Mutations in a minibinder designed against an Actinomycetota transcriptional regulator

The target was a transcriptional regulator from Actinomycetota, and the sequence used may represent one domain of the protein. Its site consisted of helices and adjoining loops that presented a mixture of nonpolar, polar and charged side chains.

Target sequence: MTAARGGTRTPDGRQLGPGGGAPALGTTPAPGTTPARCCPPLAGPEISAEEAASAAALFKALADPHRVEIVNLLARRGEACVCEVQGAVGLAQPTVSFHLRKLTEAGLLVRERRGVWAYYSVDREALARLAQVFGEGAR

Starting minibinder, 87 residues: PPILDIDEWNAETLWEQFGDEDDLIMFLDKIYDKLAEEDPEKAKEYEELLDDLAENIDGSDKEFYKALDAIIEFLKKNGFREILAAV

Folding the sequences together gives this model.
């Protein structure tokens, strides 16, 4: 028995066949024909598969309200240490450290040690990668 | 609603109930809040166990379950049934 701690993921559904199946369609093309005219292909995405995977990791790191709050706090303040974040969000220090590590490992925060203290700030390049998903003008 | 009777907990069944690191850690953080209100010295002991769990949550399953078991045994030993019912 495997105790997977990353949650459950069941890749059940590779749809075979192209797109969506033929819904209400009694209009399946005849066997042996290519339905080129009804469904011209779209141009591919402007974001590479690698860029999409990188952005997805950032979105997964933000899929927690406390991490959203922490990122908002750091974006407004510029930087903070664990103690300052703890005071602002009201969580136990190990819990804050857990959230900061998840954000840092995803690449959304930068950790900088200054003496005995670690300071965290938002990585601006990571913000640019997130904004790229939404196209021009999202900076 | 409260999680099942603490006497039935072990690390594997508790993890199966949550299945998500964020949900688990936040549940354990709520327990800390209640302990800190009622018994600050025990809350300090609990916080050390929570710190160990947080450091090992991305580690091997063995180290993760060991850290979670330590928390469960702490809660059982100290009789925090009322606190757990409130979380």
């Amino acid at each position: 028995m495997t105790a997977a701690r990353g949650g459950t993921r069941t890749p059940d559904g590779r749809q075979l066949g192209p797109g969506g199946g033929a819904p209400a369609l009694g209009t399946t093309p005849a066997p042996g024909t290519t339905p080129a005219r009804c469904c011209p292909p779209l141009a591919g995405p402007e974001i590479s598969a690698e860029e999409a995977a990188s952005a997805a990791a950032l979105f997964k790191a933000l899929a927690d309200p406390h991490r959203v709050e922490i990122v908002n706090l750091l974006a407004r303040r510029g930087e903070a240490c664990v103690c300052e974040v703890q005071g602002a969000v009201g969580l136990a220090q190990p819990t804050v450290s857990f959230h900061l590590r998840k954000l840092t490992e995803a690449g959304l925060l930068v950790r900088e040690r200054r003496g005995v203290w670690a300071y965290y700030s938002v990585d601006r390049e990571a913000l640019a990668r997130l904004a790229q998903v939404f196209g021009e003008g999202a900076r | 609603p409260p999680i099942l009777d603490i006497d039935e907990w072990n690390a594997e069944t508790l993890w199966e109930q949550f299945g998500d690191e964020d949900d688990l850690i936040m549940f354990l953080d709520k327990i800390y809040d209640k302990l800190a209100e009622e018994d600050p010295e025990k809350a300090k002991e609990y916080e050390e166990l929570l710190d160990d769990l947080a450091e090992n949550i991305d580690g091997s399953d063995k180290e993760f379950y060991k850290a979670l078991d330590a928390i469960i045994e702490f809660l059982k030993k100290n009789g925090f049934r009322e606190i757990l019912a409130a979380v």

All structures and effects on binding described here were computational predictions rather than measurements. Mutations always refer to the binder, and each variant was made from, and compared with, the best design so far.

In the starting model, binder helix 2 placed I25 against target F98, M26 against target H66 and L91, and Y32 against target A92. On the same helix, D29 hydrogen-bonded to target A92 and T95, while E21 and D22 formed salt bridges with target K102 and R67, respectively. Binder helix 3 lay over target P94 and F98, and D58 in the following loop paired with target R101. Binder W15, I57, G59, D61 and F64 gathered around R5, near the target's N terminus.

The first variant, I25E/A54I/D58L, greatly reduced predicted binding. In the starting design, I25 rested on target F98, A54 made a backbone hydrogen bond with target R101, and D58 formed a salt bridge with that arginine. The variant could not be placed reliably on the target, so its new contacts were unknown. Putting a charge beside an aromatic ring, enlarging a small side chain and removing a charge pair could each have been costly.

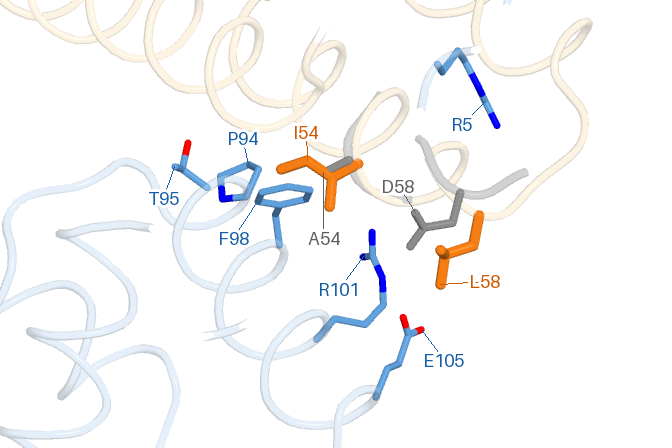
Binder D58L and A54I, overlaid on the earlier design's pose near target P94, F98, R101 and E105, with old side chains in gray, new ones in orange and target residues in blue. In every panel, a dashed line is a polar contact in that particular model; the text goes by what most predictions agree on, which may be fewer bonds.

With D29E alone, predicted binding was sharply reduced. The original aspartate in helix 2 lay against target L91 and T95 and hydrogen-bonded to T95 and the backbone of target A92. Glutamate has the same charge but an extra methylene group, and it gave no dependable binding geometry here. In this background, the longer side chain may have carried the carboxylate out of register with its partners.

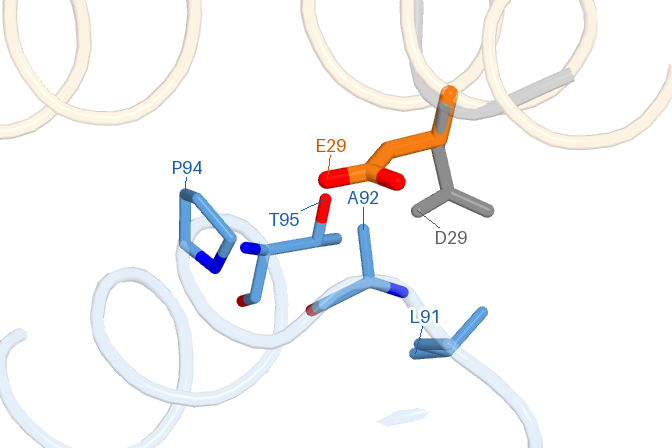
Binder D29E, overlaid on the earlier design's pose, with target L91, A92, P94 and T95.

W15Q/Y32V/D61Y also caused a large reduction in predicted binding. W15 in helix 1 had lain against target R5, D61 in helix 4 had formed a salt bridge with the same arginine, and Y32 had touched target A92. The modelled complex was too uncertain to show what replaced these contacts. Arginine pairs well with both aromatic rings and carboxylates, so their loss was a plausible cause, although the smaller residue at position 32 may have contributed.

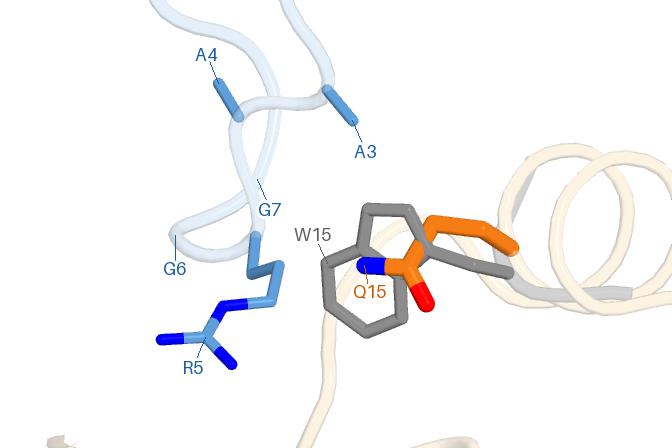
Binder W15Q from W15Q/Y32V/D61Y, superimposed on the earlier design's pose beside target residues A3 to G7.

Tested on its own, W15Q greatly reduced predicted binding. This mutation was therefore enough to unsettle the modelled complex, though that did not show Y32V or D61Y to be harmless. Glutamine lacks the broad ring that tryptophan had offered to target R5. The tryptophan might also have supported the binder's own fold, and without a trustworthy structure these explanations could not be separated.

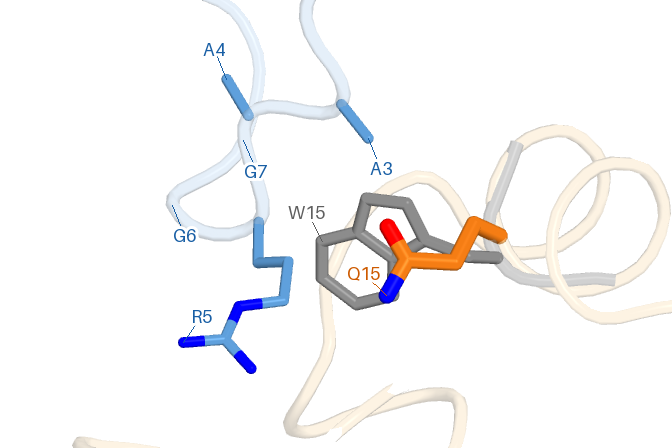
The single binder mutation W15Q, superimposed on the earlier design's pose, with target R5 and its neighbours.

Predicted binding was reduced by D58E, in the loop after helix 3. The aspartate had formed a salt bridge with target R101 while lying close to the negatively charged target E105. The glutamate lost the salt bridge but stayed near E105, apparently keeping the repulsion without the attraction that had offset it. The starting design remained the best design so far.

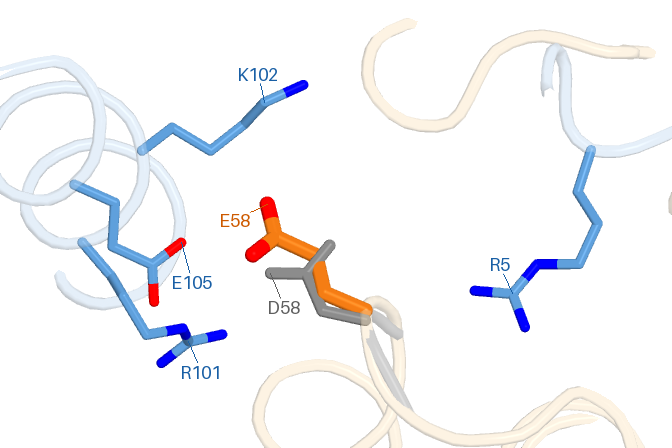
Binder D58E with target R5, R101, K102 and E105.

I25M, in helix 2, improved predicted binding. Both isoleucine and methionine lay against target F98, so the residue kept the same partner. Methionine is unbranched and flexible, and its polarizable sulfur interacts well with aromatic rings, which may have allowed a better fit. Nearby contacts also shifted: binder E21 now touched target F98, D22 reached target K102, and A54 met target P94, while M26 no longer touched target L91 and I57 lost its hydrogen bond to target R5. This variant became the best design so far.

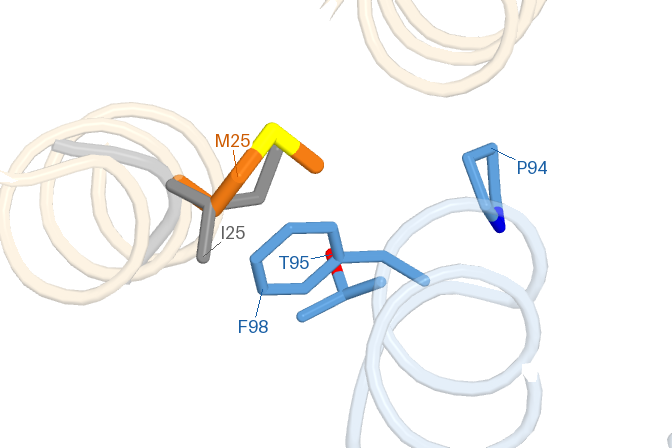
Binder I25M with target P94, T95 and F98.

Adding D22Y/D29K/Y32F to the I25M design strongly reduced predicted binding. D22 had formed salt bridges with target R67 and K102, D29 had hydrogen-bonded to target A92 and T95, and Y32 had rested against A92. No reliable arrangement of the two proteins emerged. Tyrosine cannot supply the charge at position 22, and lysine cannot accept hydrogen bonds as a carboxylate does, so these seemed likelier causes than the hydroxyl lost at position 32, although none was isolated.

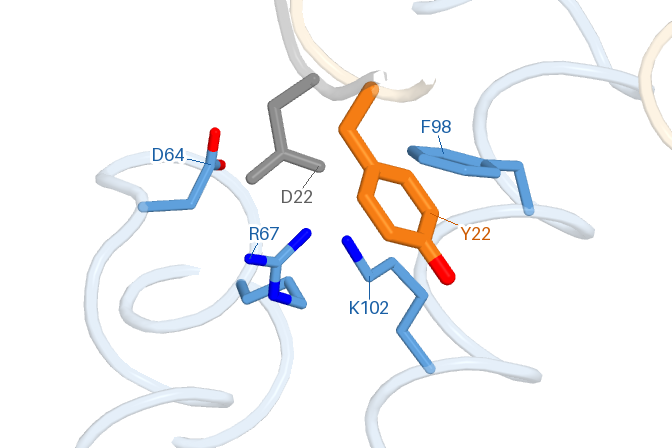
Binder D22Y, placed on the earlier design's pose, with target D64, R67, F98 and K102.

The single mutation I57W led to greatly reduced predicted binding. I57, at the end of helix 3, had shared target F98 with binder M25. Tryptophan is also hydrophobic, but its large, rigid ring may not have fitted the space beside the phenylalanine. The variant's placement was too doubtful to confirm such crowding.

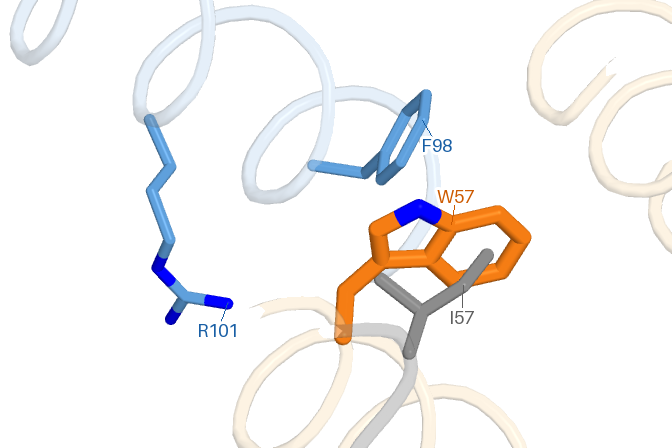
Binder I57W with target F98 and R101.

For D22G/Y32R/L50Y, predicted binding was again much reduced. The mutations removed the carboxylate that had paired with target R67 and K102, put a positive charge where tyrosine had met target A92, and enlarged a side chain lying on target P94. Glycine also tends to destabilize helices. Any of these changes could have mattered, and the model offered no credible new contacts to distinguish them.

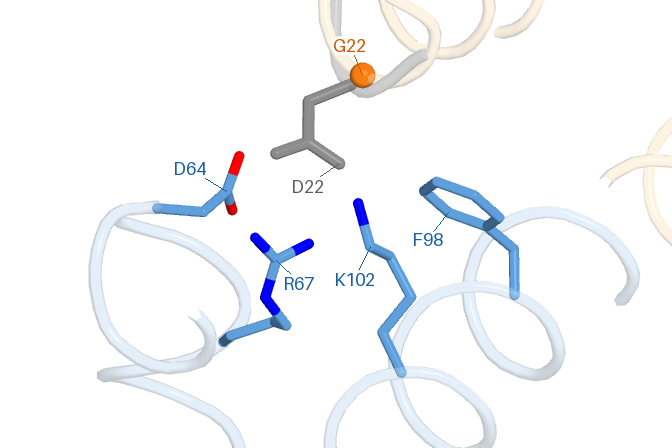
Binder D22G, overlaid on the earlier design's pose near target D64, R67, F98 and K102.

M25L reduced predicted binding by a large margin. Methionine had rested against target F98, whereas the leucine variant had no well-defined position on the target. Leucine and isoleucine are both nonpolar and close to methionine in size, yet both fared worse than it. This suggested that shape mattered beyond hydrophobicity, with an unbranched chain fitting the ring more easily.

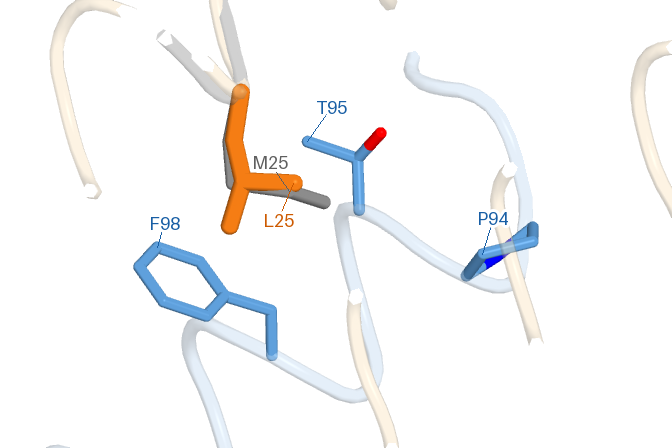
Binder M25L, placed on the earlier design's pose, with target P94, T95 and F98.

The combination M26A/D29E/I71V greatly reduced predicted binding. M26 had leaned on target H66 and D29 had hydrogen-bonded to target A92 and T95, while I71 in helix 4 had no persistent contact with the target. The new interface could not be established. Alanine probably fell short of H66, and valine may have loosened the binder's internal packing, but D29E had already been unfavorable alone, so neither could be singled out.

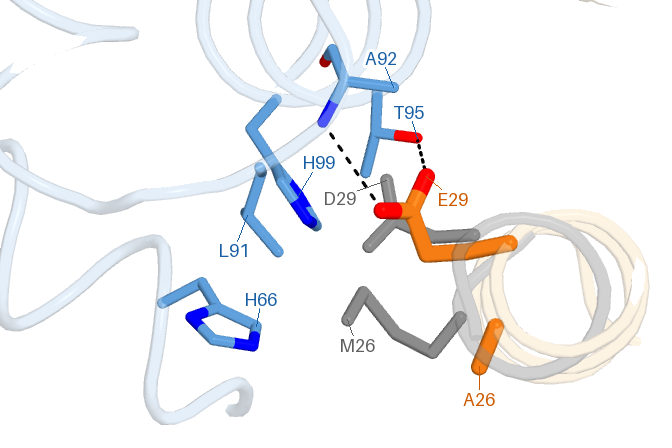
Binder D29E and M26A with target H66, L91, A92, T95 and H99.

Predicted binding was also strongly reduced with M26F/L50I/D51E. Before mutation, M26 contacted target H66, and L50 and D51 in helix 3 both lay against target P94. The replacements preserved nonpolar character or charge but altered bulk, branching or length, and the resulting complex was uncertain. One interpretation was that the surfaces around these target rings demanded a close match in shape.

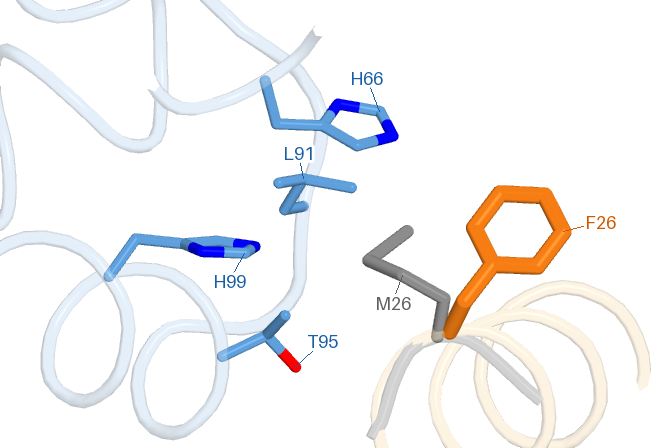
Binder M26F, superimposed on the earlier design's pose, with target H66, L91, T95 and H99.

Y32F/E47S/A54Y gave a steep reduction in predicted binding. Y32 had touched target A92, E47 and A54 had both met target P94, and A54 had made a backbone hydrogen bond with target R101. A tyrosine at position 54 may have prevented this close approach, and serine may have been too short to reach the proline. Both variants that enlarged A54 fared poorly, but each carried other mutations and neither yielded a reliable complex.

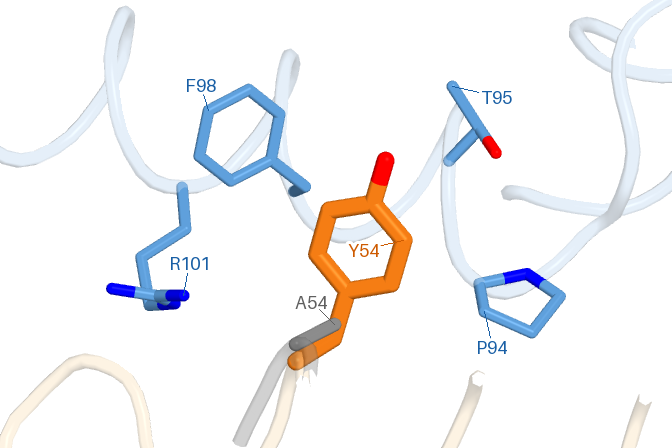
Binder A54Y, overlaid on the earlier design's pose, with target P94, T95, F98 and R101.

With E21S/D22N/D29L, predicted binding was greatly reduced. E21 and D22 had supplied the salt bridges to target K102 and R67, and D29 had supplied hydrogen bonds to target A92 and T95. The variant's contacts could not be assigned. Neutralizing these acids probably weakened the attraction of helix 2 to the basic part of the site, and a leucine side chain cannot form hydrogen bonds.

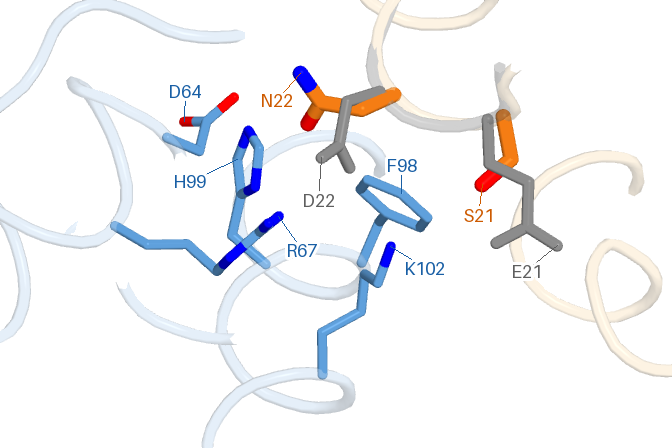
Binder D22N and E21S, placed on the earlier design's pose, with target D64, R67, F98, H99 and K102.

D22Q/M25H/Y32G likewise left predicted binding much reduced. The variant gave up the charge facing target R67 and K102, set a more polar ring where methionine had met target F98, and removed the side chain that had covered target A92. It adopted no convincing binding mode. Any relief of the repulsion between binder D22 and target D64 appeared insufficient to offset the combined changes.

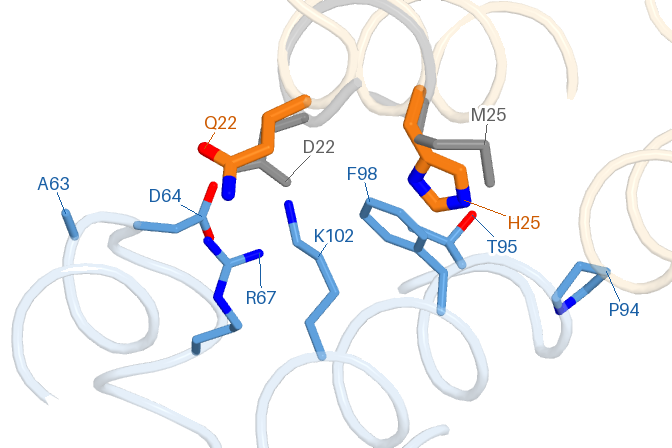
Binder D22Q and M25H, superimposed on the earlier design's pose near target D64, R67, T95, F98 and K102.

Predicted binding improved with L28F, in helix 2. Neither leucine nor phenylalanine made a lasting contact with the target, so the contacts did not explain the gain. The larger ring might have altered packing within the binder and helped to position the helix. The design carrying I25M/L28F became the best design so far.

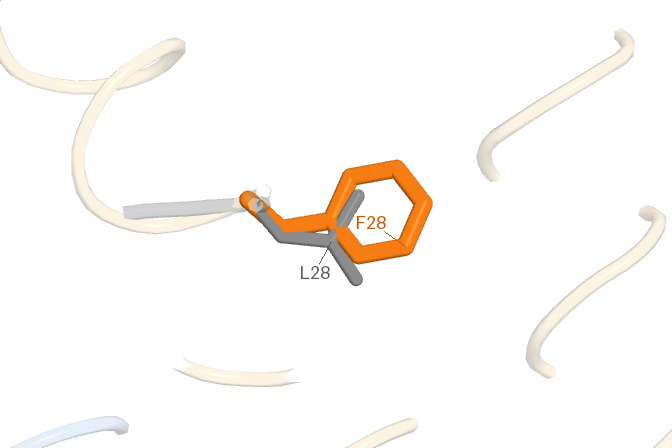
Binder L28F, with no target residue near enough to be drawn.

On that background, D29E/D33Q/I83V improved predicted binding, and all three mutations were kept. E29 preserved the aspartate's contacts with target L91 and T95 and its hydrogen bonds to T95 and the backbone of target A92, and it now also nestled against A92. D33 had made no consistent target contact, whereas Q33 hydrogen-bonded to the backbone of target G90, plausibly because its longer amide side chain could donate to a carbonyl. Position 83 in helix 5 stayed out of the interface. Because D29E had been strongly unfavorable in the starting design, its accommodation here probably depended on the surrounding mutations, and the gain could not be credited to any one change.

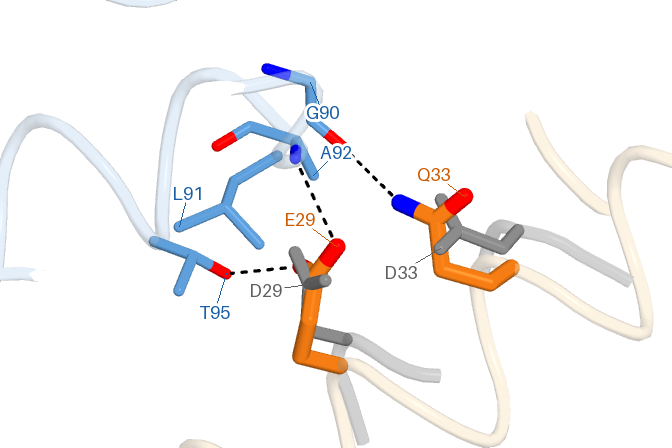
Binder D29E and D33Q with target G90, L91, A92 and T95.

The best design overall was I25M/L28F/D29E/D33Q/I83V. Its predicted binding was greatly improved over that of the starting design, and its interface was modelled with confidence.

Final sequence: PPILDIDEWNAETLWEQFGDEDDLMMFFEKIYQKLAEEDPEKAKEYEELLDDLAENIDGSDKEFYKALDAIIEFLKKNGFREVLAAV

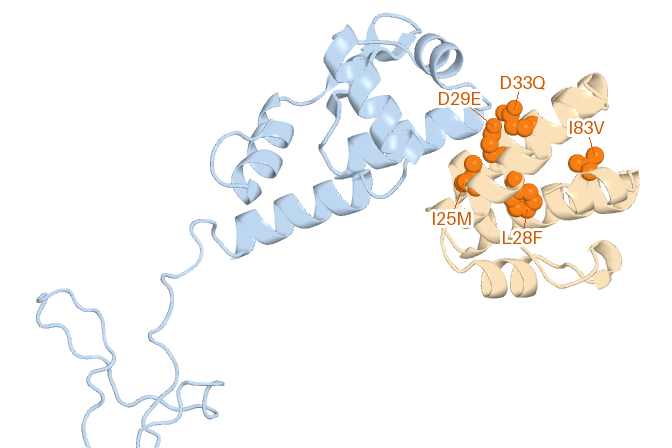
The whole final complex, with the target in pale blue, the binder in pale orange and side chains that differ from the start as orange spheres.

Taken together, the predictions favored a binder whose helices 2 and 3 fitted closely around target F98 and P94. Against F98, methionine at binder position 25 was preferred to isoleucine or leucine, and isoleucine at 57 to tryptophan. Binder E47, L50, D51 and the small A54 surrounded target P94, while M26 and Y32 covered target H66 and A92. Variants that reshaped these latter positions all fared poorly, although each position was changed only in combination with others.

Around this patch, the predictions favored acidic residues at binder positions 21, 22 and 58, facing target K102, R67 and R101, with aspartate preferred to glutamate at 58. Along target G90 to T95, they favored hydrogen-bonding side chains: a carboxylate at binder position 29 and, in the best design, glutamine at 33. Glutamate at 29 succeeded only in the design that also carried M25, F28, Q33 and V83. Outside the final interface, F28 was favored, and W15 appeared worth retaining given the cost of replacing it in the starting design. The predictions argued against removing or reversing the interface's negative charges, placing polar residues at position 25, adding bulk at 54 or 57, and assuming that a conservative substitution would be harmless.